The target is a DUF4279 domain-containing protein from Nocardiopsaceae, or possibly one domain of it: MSEPPFRLSVGLGVTLDEGHVRDLRAALAESGNDSLLVERHTRRGVSWRIDLGEAQRPDELFRRLAVLGEGVARVIAGIVRAQTGGAPAGPYEAWVVLSLCQKIDEPDDPRQSGISIDEDVVAWAALAGAAIDIDQYVYVD

The starting binder is an antibody Fv with a heavy chain (HC) and a light chain (LC): VH: EVQLEESGGGLVTPGGSLRLSCAASGYPFRFYGKSWVRQTPEKRLEWVAFISRMGKDKSYPDTVKGRFTISRDDAKNTLYLQMSSLQSEDTAMYYCTRDMFFGSDYWGRGTTLTVSS VL: QAVVTQESALTTSPGETVTLTCRSSTGDITDQNDVNWVQEKPDHLFTGLIGAGFGPVAGVPVRFSGSLIGGKAALTITGAQTEDEAIYFCALDLIDDLVFGGGTKLTVL

In silico complex, binder last:
């Protein structure tokens, strides 16, 4: 009987030029993670995502985030500032979201609830200028 | 405060052309993508056009592709929708929006286009 | 060609929790889909509320939240207030289109 996995990603709501993509891949490559950067085509253009994958526990995903290191977070923040001209945070076309997704397949079981976010994850998100988004959704028969 | 004001709507006969404008203020216009969304007389919302922050990406649903052109003039903080070959199905209230990647947060008050004989 | 379906109307009372749903004809809505929620108040006053998967729009009251329930997108208002009486549209963001549902009229008595 498998519990539903968690999924973690860093969403980059920016239009990256070729130089920005190259810089971000180079930063990711310092930990061997340049292949985690994927593009997604939408009606609004291209968006980017660092896909940290799935795991049965959030702390495993948070360790993968930690491996990216502060260098990646700082490159992301720099790209956003370049795209926004240093404008304050707000609903701009350029944004960064650290997204944690949890599937719940037994909504009446109180033991499927509760997510703890480590201080290190909050610090990384702050460096990247990322909002934290948690999606909990129910799969029932 | 963010303000979006549409203008240029009116009565047009089928086959005609019209340009809508959207004047923006209260935020850094050049940093945002923009859309046009319309509400039909039946109260259905329909997306009509998108233009990215840099103007590099433009997109349209098949229903208006080839007939409508979105454009922006960042020096004037103004969004445009050039419409041609208008049909009765294009009758609607047209709204401009300020876009984020996952949606539109601010909408204007709308301008009415009526296409009839 | 997707059709997005919402409840036509719902009624709630101040302080109650209410959930609006949004279903796609093309299949289940999952965490790989982008769903938007928009509020229409009288005099054609439209405001974006939630973009699923990327967090809430800044300035949206915390009582509004988005989720996925049983293959549907959901908008939950926890502790509804009288000013929440409005029409709520969901929209499914596709590669070549943005498809709106028909809207749910929420009445708060």
């Amino acid at each position: 009987m498998s519990e539903p996995p968690f999924r973690l990603s860093v969403g980059l709501g920016v239009t990256l030029d070729e130089g920005h993509v190259r810089d971000l891949r180079a930063a990711l490559a310092e930990s061997g993670n340049d292949s985690l950067l994927v593009e997604r085509h939408t009606r609004r253009g291209v968006s980017w995502r660092i896909d940290l994958g799935e795991a049965q526990r959030p702390d495993e995903l948070f360790r993968r985030l930690a491996v990216l290191g502060e260098g990646v977070a700082r490159v992301i923040a720099g790209i956003v500032r370049a795209q926004t001209g240093g404008a304050p945070a707000g609903p701009y076309e350029a944004w960064v979201v650290l997204s944690l997704c949890q599937k719940i397949d037994e909504p009446d079981d109180p033991r499927q609830s509760g997510i703890s976010i480590d201080e290190d994850v909050v610090a990384w998100a702050a460096l990247a200028g990322a909002a934290i988004d948690i999606d909990q959704y129910v799969y029932v028969d | 405060e963010v303000q979006l004001e549409e203008s240029g709507g009116g009565l047009v006969t089928p086959g005609g052309s019209l340009r809508l404008s959207c004047a923006a203020s209260g935020y850094p216009f050049r940093f945002y993508g923009k859309s046009w969304v319309r509400q039909t007389p039946e109260k259905r919302l329909e997306w009509v056009a998108f233009i990215s922050r840099m103007g590099k990406d433009k997109s349209y649903p098949d229903t208006v592709k080839g007939r409508f052109t979105i454009s922006r003039d960042d020096a004037k903080n103004t969004l445009y929708l050039q419409m041609s070959s208008l049909q009765s199905e294009d009758t609607a209230m047209y709204y401009c929006t300020r876009d984020m990647f996952f949606g539109s947060d601010y909408w204007g008050r709308g301008t009415t286009l009526t296409v009839s004989s | 060609q997707a059709v997005v379906t919402q409840e036509s109307a719902l009624t709630t009372s101040p302080g109650e929790t209410v959930t609006l749903t949004c279903r796609s004809s093309t299949g289940d809505i999952t965490d790989q889909n982008d769903v938007n929620w928009v509020q229409e108040k009288p005099d054609h006053l439209f405001t974006g509320l939630i973009g699923a998967g990327f967090g809430p729009v800044a300035g949206v009251p915390v009582r509004f939240s988005g989720s996925l329930i049983g293959g549907k997108a959901a908008l939950t208002i926890t502790g509804a207030q009288t000013e929440d009486e409005a029409i709520y549209f969901c929209a499914l963001d596709l590669i070549d289109d943005l498809v709106f549902g028909g809207g749910t009229k929420l009445t708060v008595l």

At the site, target Arg40, Arg43 and Arg44 form a basic patch that pairs with binder aspartates. Binder phenylalanines cover target Trp95 and Val97, and the LC reaches the strand around target Tyr137. Numbering is sequential along each chain and follows no antibody convention. All structures and binding effects here come from computation rather than experiment.

The first design, LC Asp34Glu in CDR-L1, is predicted to leave binding about the same. The pose shifts, but the longer acid keeps the salt bridge to target Arg40. The starting binder remains the parent sequence.

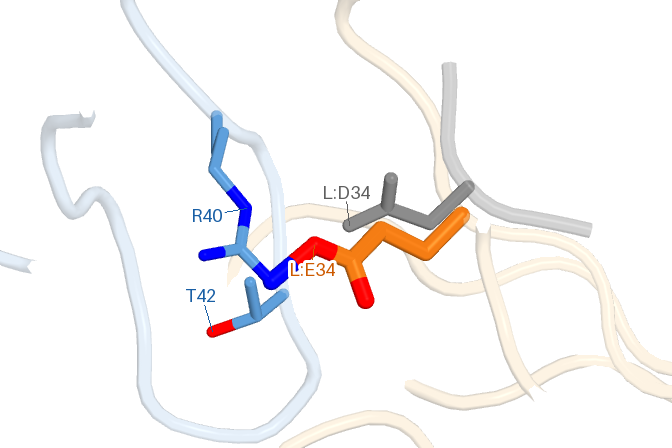
LC Asp34Glu near target Arg40 and Thr42, with the old binder laid onto the new pose, the old side chain gray, the new one orange and target residues blue. Dashes in these pictures mark polar contacts in a single prediction; the discussion ignores those that don't recur across predictions.

Together, HC Phe101Leu, HC Gly103Asp and LC Leu94Asn are predicted to weaken binding. In the parent, HC Phe101 lies against target Gly13, Ser47 and Trp95, while HC Gly103 and LC Leu94 only graze target Arg44 and Arg43, respectively. The variant cannot be placed reliably. Losing the ring may matter, but the replacements cannot be judged separately.

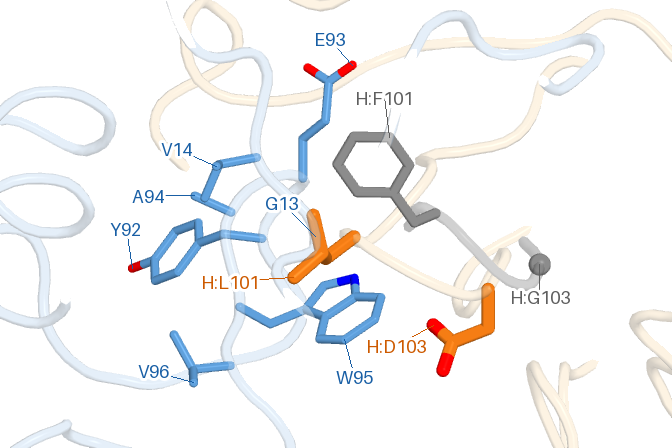
HC Phe101Leu and Gly103Asp laid onto the parent pose, near target Gly13, Glu93 and Trp95.

HC Met100Tyr, in CDR-H3, makes little difference to predicted binding and is not kept. Methionine's backbone hydrogen bond to target Arg44 gives way to tyrosine packing against target Asp135, and HC Phe101 leaves target Gly13 as the pose moves. The gain and losses may roughly cancel.

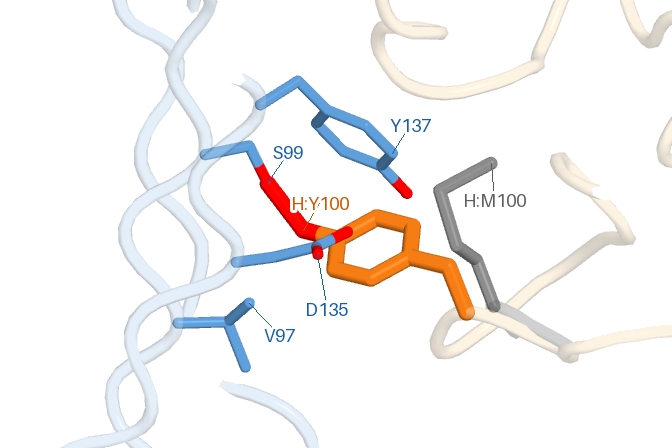
HC Met100Tyr near target Val97, Asp135 and Tyr137, with the old binder laid onto the new pose.

At the same position, HC Met100Ile is predicted to strengthen binding. The backbone bond to target Arg44 is again lost in a shifted pose, but isoleucine rests against target Tyr92, and HC Phe101 reaches target Val97 while keeping target Gly13. A compact, branched hydrophobe may seat this loop better than flexible methionine or bulky tyrosine. This design becomes the parent sequence.

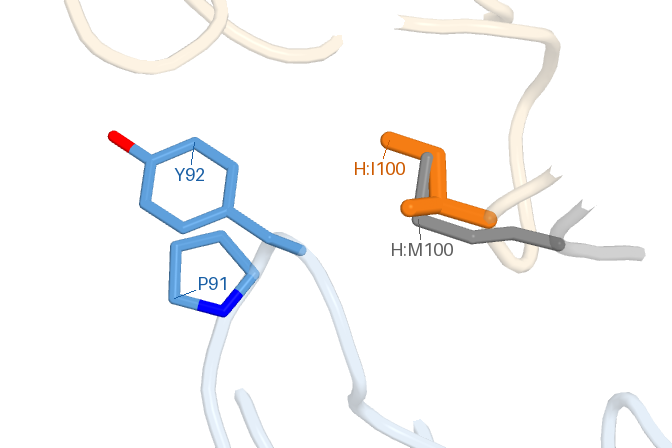
HC Met100Ile beside target Pro91 and Tyr92.

A design combining HC Phe31Arg, Ser52Asn and Met54Lys is predicted to weaken binding greatly. Beforehand, HC Phe31 sits against target Thr84 and Gly85, HC Met54 brushes target Gln83, and HC Ser52 has no consistent partner. No dependable pose emerges afterward. Exchanging two hydrophobic side chains for positive ones may be costly, though no single cause is isolated.

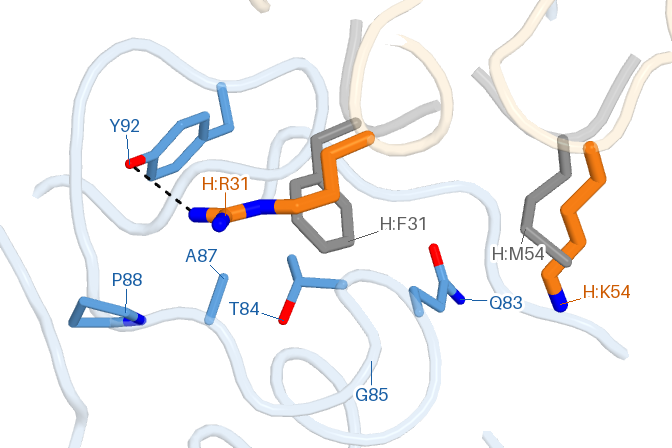
HC Phe31Arg and Met54Lys near target Gln83, Thr84 and Gly85.

With HC Tyr32Ile in CDR-H1, binding is predicted to weaken. Tyrosine lies against target Glu93, and a shorter, branched side chain may fail to replace its broad face. The variant's own contacts are uncertain.

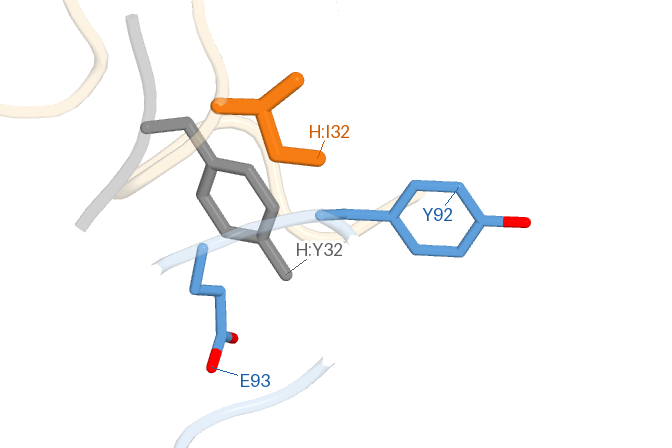
HC Tyr32Ile beside target Tyr92 and Glu93.

LC Phe54Asn, in CDR-L2, is predicted to weaken binding. The parent's ring covers target Val97 and Asp133. Small, polar asparagine probably covers this strand surface poorly, although the modelled complex is too uncertain to show it.

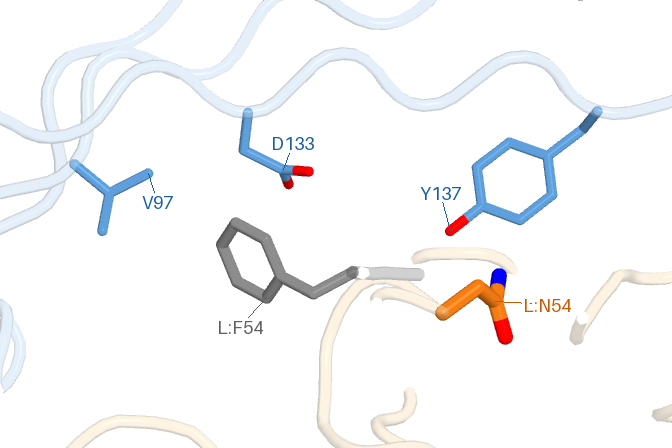
LC Phe54Asn laid onto the parent pose, near target Val97, Asp133 and Tyr137.

LC Asp34Glu, now made alongside HC Ile100, is predicted to weaken binding sharply. In this parent the aspartate forms salt bridges to both target Arg40 and Arg44, and the glutamate variant has no trustworthy placement. The same replacement is neutral in the starting binder, where only target Arg40 is bridged, so the shared arrangement may leave less room for an extra methylene.

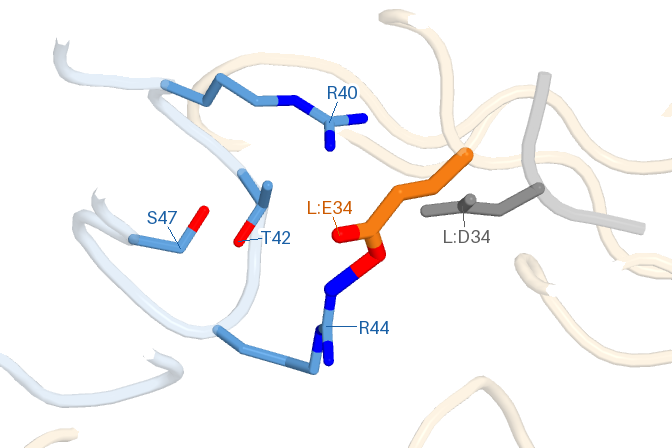
LC Asp34Glu among target Arg40, Thr42, Arg44 and Ser47.

In CDR-L3, LC Leu98Tyr is predicted to weaken binding. Leucine nestles against target Arg43. A larger, rigid ring might crowd that arginine, but there is no reliable pose to confirm this.

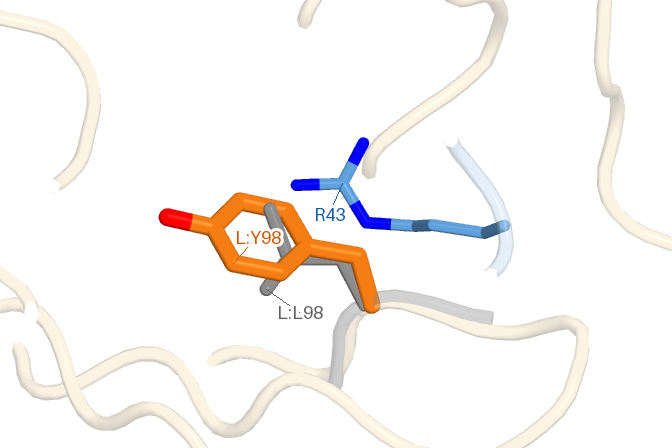
LC Leu98Tyr laid onto the parent pose beside target Arg43.

The replacement HC Tyr32Val is predicted to weaken binding. It removes the ring that meets target Glu93 and leaves the complex poorly defined. Taken with the isoleucine result, this suggests that hydrophobic character alone is not enough here.

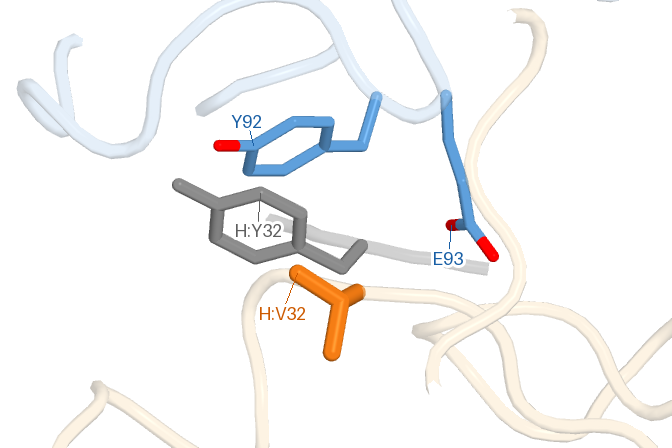
HC Tyr32Val beside target Tyr92 and Glu93.

Combining HC Asp57Tyr, HC Phe102Tyr and LC Ile95Pro is predicted to weaken binding. HC position 57 trades its hydrogen bond to target Thr15 for packing against target Arg44, while staying on target Gly45. HC position 102 leaves target Val97 and only skims target Arg44. LC position 95 loses its backbone hydrogen bond to target Arg43, and in the shifted pose LC Asp31 and Leu68 come off target Tyr137. The losses are too widespread to assign to one replacement.

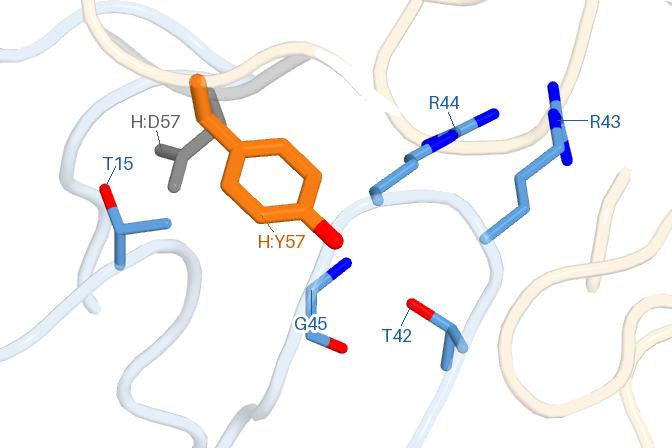
HC Asp57Tyr near target Thr15, Arg44 and Gly45, with the old binder laid onto the new pose.

Combining HC Phe101Arg, LC Val57Phe and LC Ile95Pro is predicted to strengthen binding greatly. HC Phe101 offers only packing, against target Gly13 and Val97. Arginine keeps the valine contact, forms a salt bridge to target Asp133, and hydrogen-bonds to the backbone of target Tyr92, while its own backbone bonds to target Glu93. Its aliphatic stem and charged tip appear to suit a hydrophobic spot bordered by acids.

As the pose adjusts, HC Phe31 reaches target Ala89 and Gly90, and HC Tyr32 bonds to the backbone of target Pro91, although some packing elsewhere is lost. LC Phe57 has no consistent partner, where valine grazes target Tyr92. LC Pro95 this time keeps the backbone bond to target Arg43, so proline need not break it. The contacts point to HC Arg101, but no design tests it alone. All three replacements join HC Ile100 in the parent sequence.

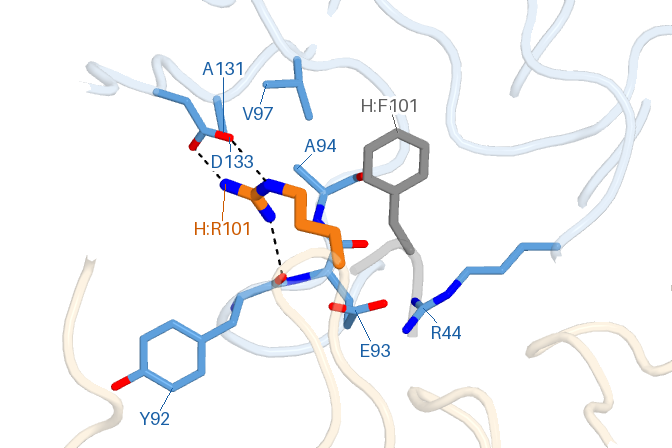
HC Phe101Arg among target Tyr92, Glu93, Val97 and Asp133.

LC Asp31Ala is predicted to weaken binding severely. The aspartate lies against target Tyr137 and Tyr139 and hydrogen-bonds to the latter through both side chain and backbone. Alanine cannot supply the side-chain bond and offers less surface, which may explain why no clear pose is found.

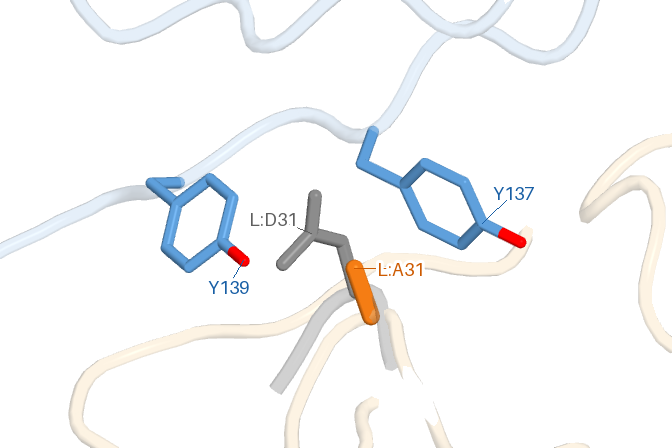
LC Asp31Ala laid onto the parent pose beside target Tyr137 and Tyr139.

With LC Leu98Gln, binding is predicted to weaken. Glutamine still touches target Arg43, which even gains a salt bridge from HC Asp99. However, LC Pro95 loses its backbone bond to that arginine, and HC Phe31 and Tyr32 lose their contacts with target Ala89 and Pro91. Since tyrosine also fares worse, a medium-sized nonpolar side chain seems to fit best.

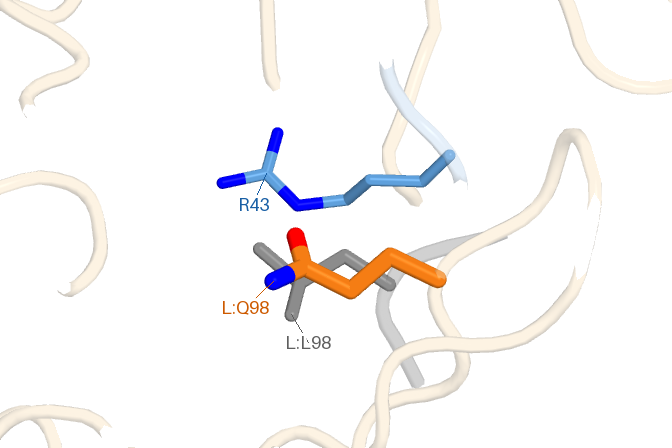
LC Leu98Gln beside target Arg43.

The best design carries HC Met100Ile, HC Phe101Arg, LC Val57Phe and LC Ile95Pro, and is predicted to bind far more strongly than the starting binder, with a confidently modelled interface: VH: EVQLEESGGGLVTPGGSLRLSCAASGYPFRFYGKSWVRQTPEKRLEWVAFISRMGKDKSYPDTVKGRFTISRDDAKNTLYLQMSSLQSEDTAMYYCTRDIRFGSDYWGRGTTLTVSS VL: QAVVTQESALTTSPGETVTLTCRSSTGDITDQNDVNWVQEKPDHLFTGLIGAGFGPFAGVPVRFSGSLIGGKAALTITGAQTEDEAIYFCALDLPDDLVFGGGTKLTVL

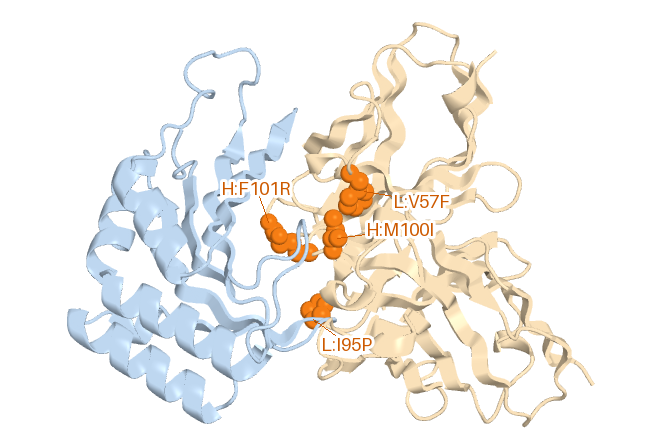
The whole final complex, with the target pale blue, the binder pale orange and side chains that differ from the start as orange spheres.

For this target, the predictions favor a branched hydrophobe at HC 100 against target Tyr92 and, less certainly, arginine at HC 101 spanning target Val97 and Asp133. They favor aromatic rings at HC 32 and LC 54, which finally meet target Glu93 and Tyr137, and possibly at HC 31. Target Arg43 is held by leucine at LC 98, an acid at LC 93 and the backbone of LC 95. The strand from target Tyr137 to Val140 calls for aspartate at LC 31, supported by backbone pairing with LC Leu68.

The predictions argue against small aliphatic residues at HC 32, asparagine at LC 54, alanine at LC 31, and bulky or polar residues at LC 98. They also favor aspartate over glutamate at LC 34, where a replacement tolerated in one parent sequence proves costly in another.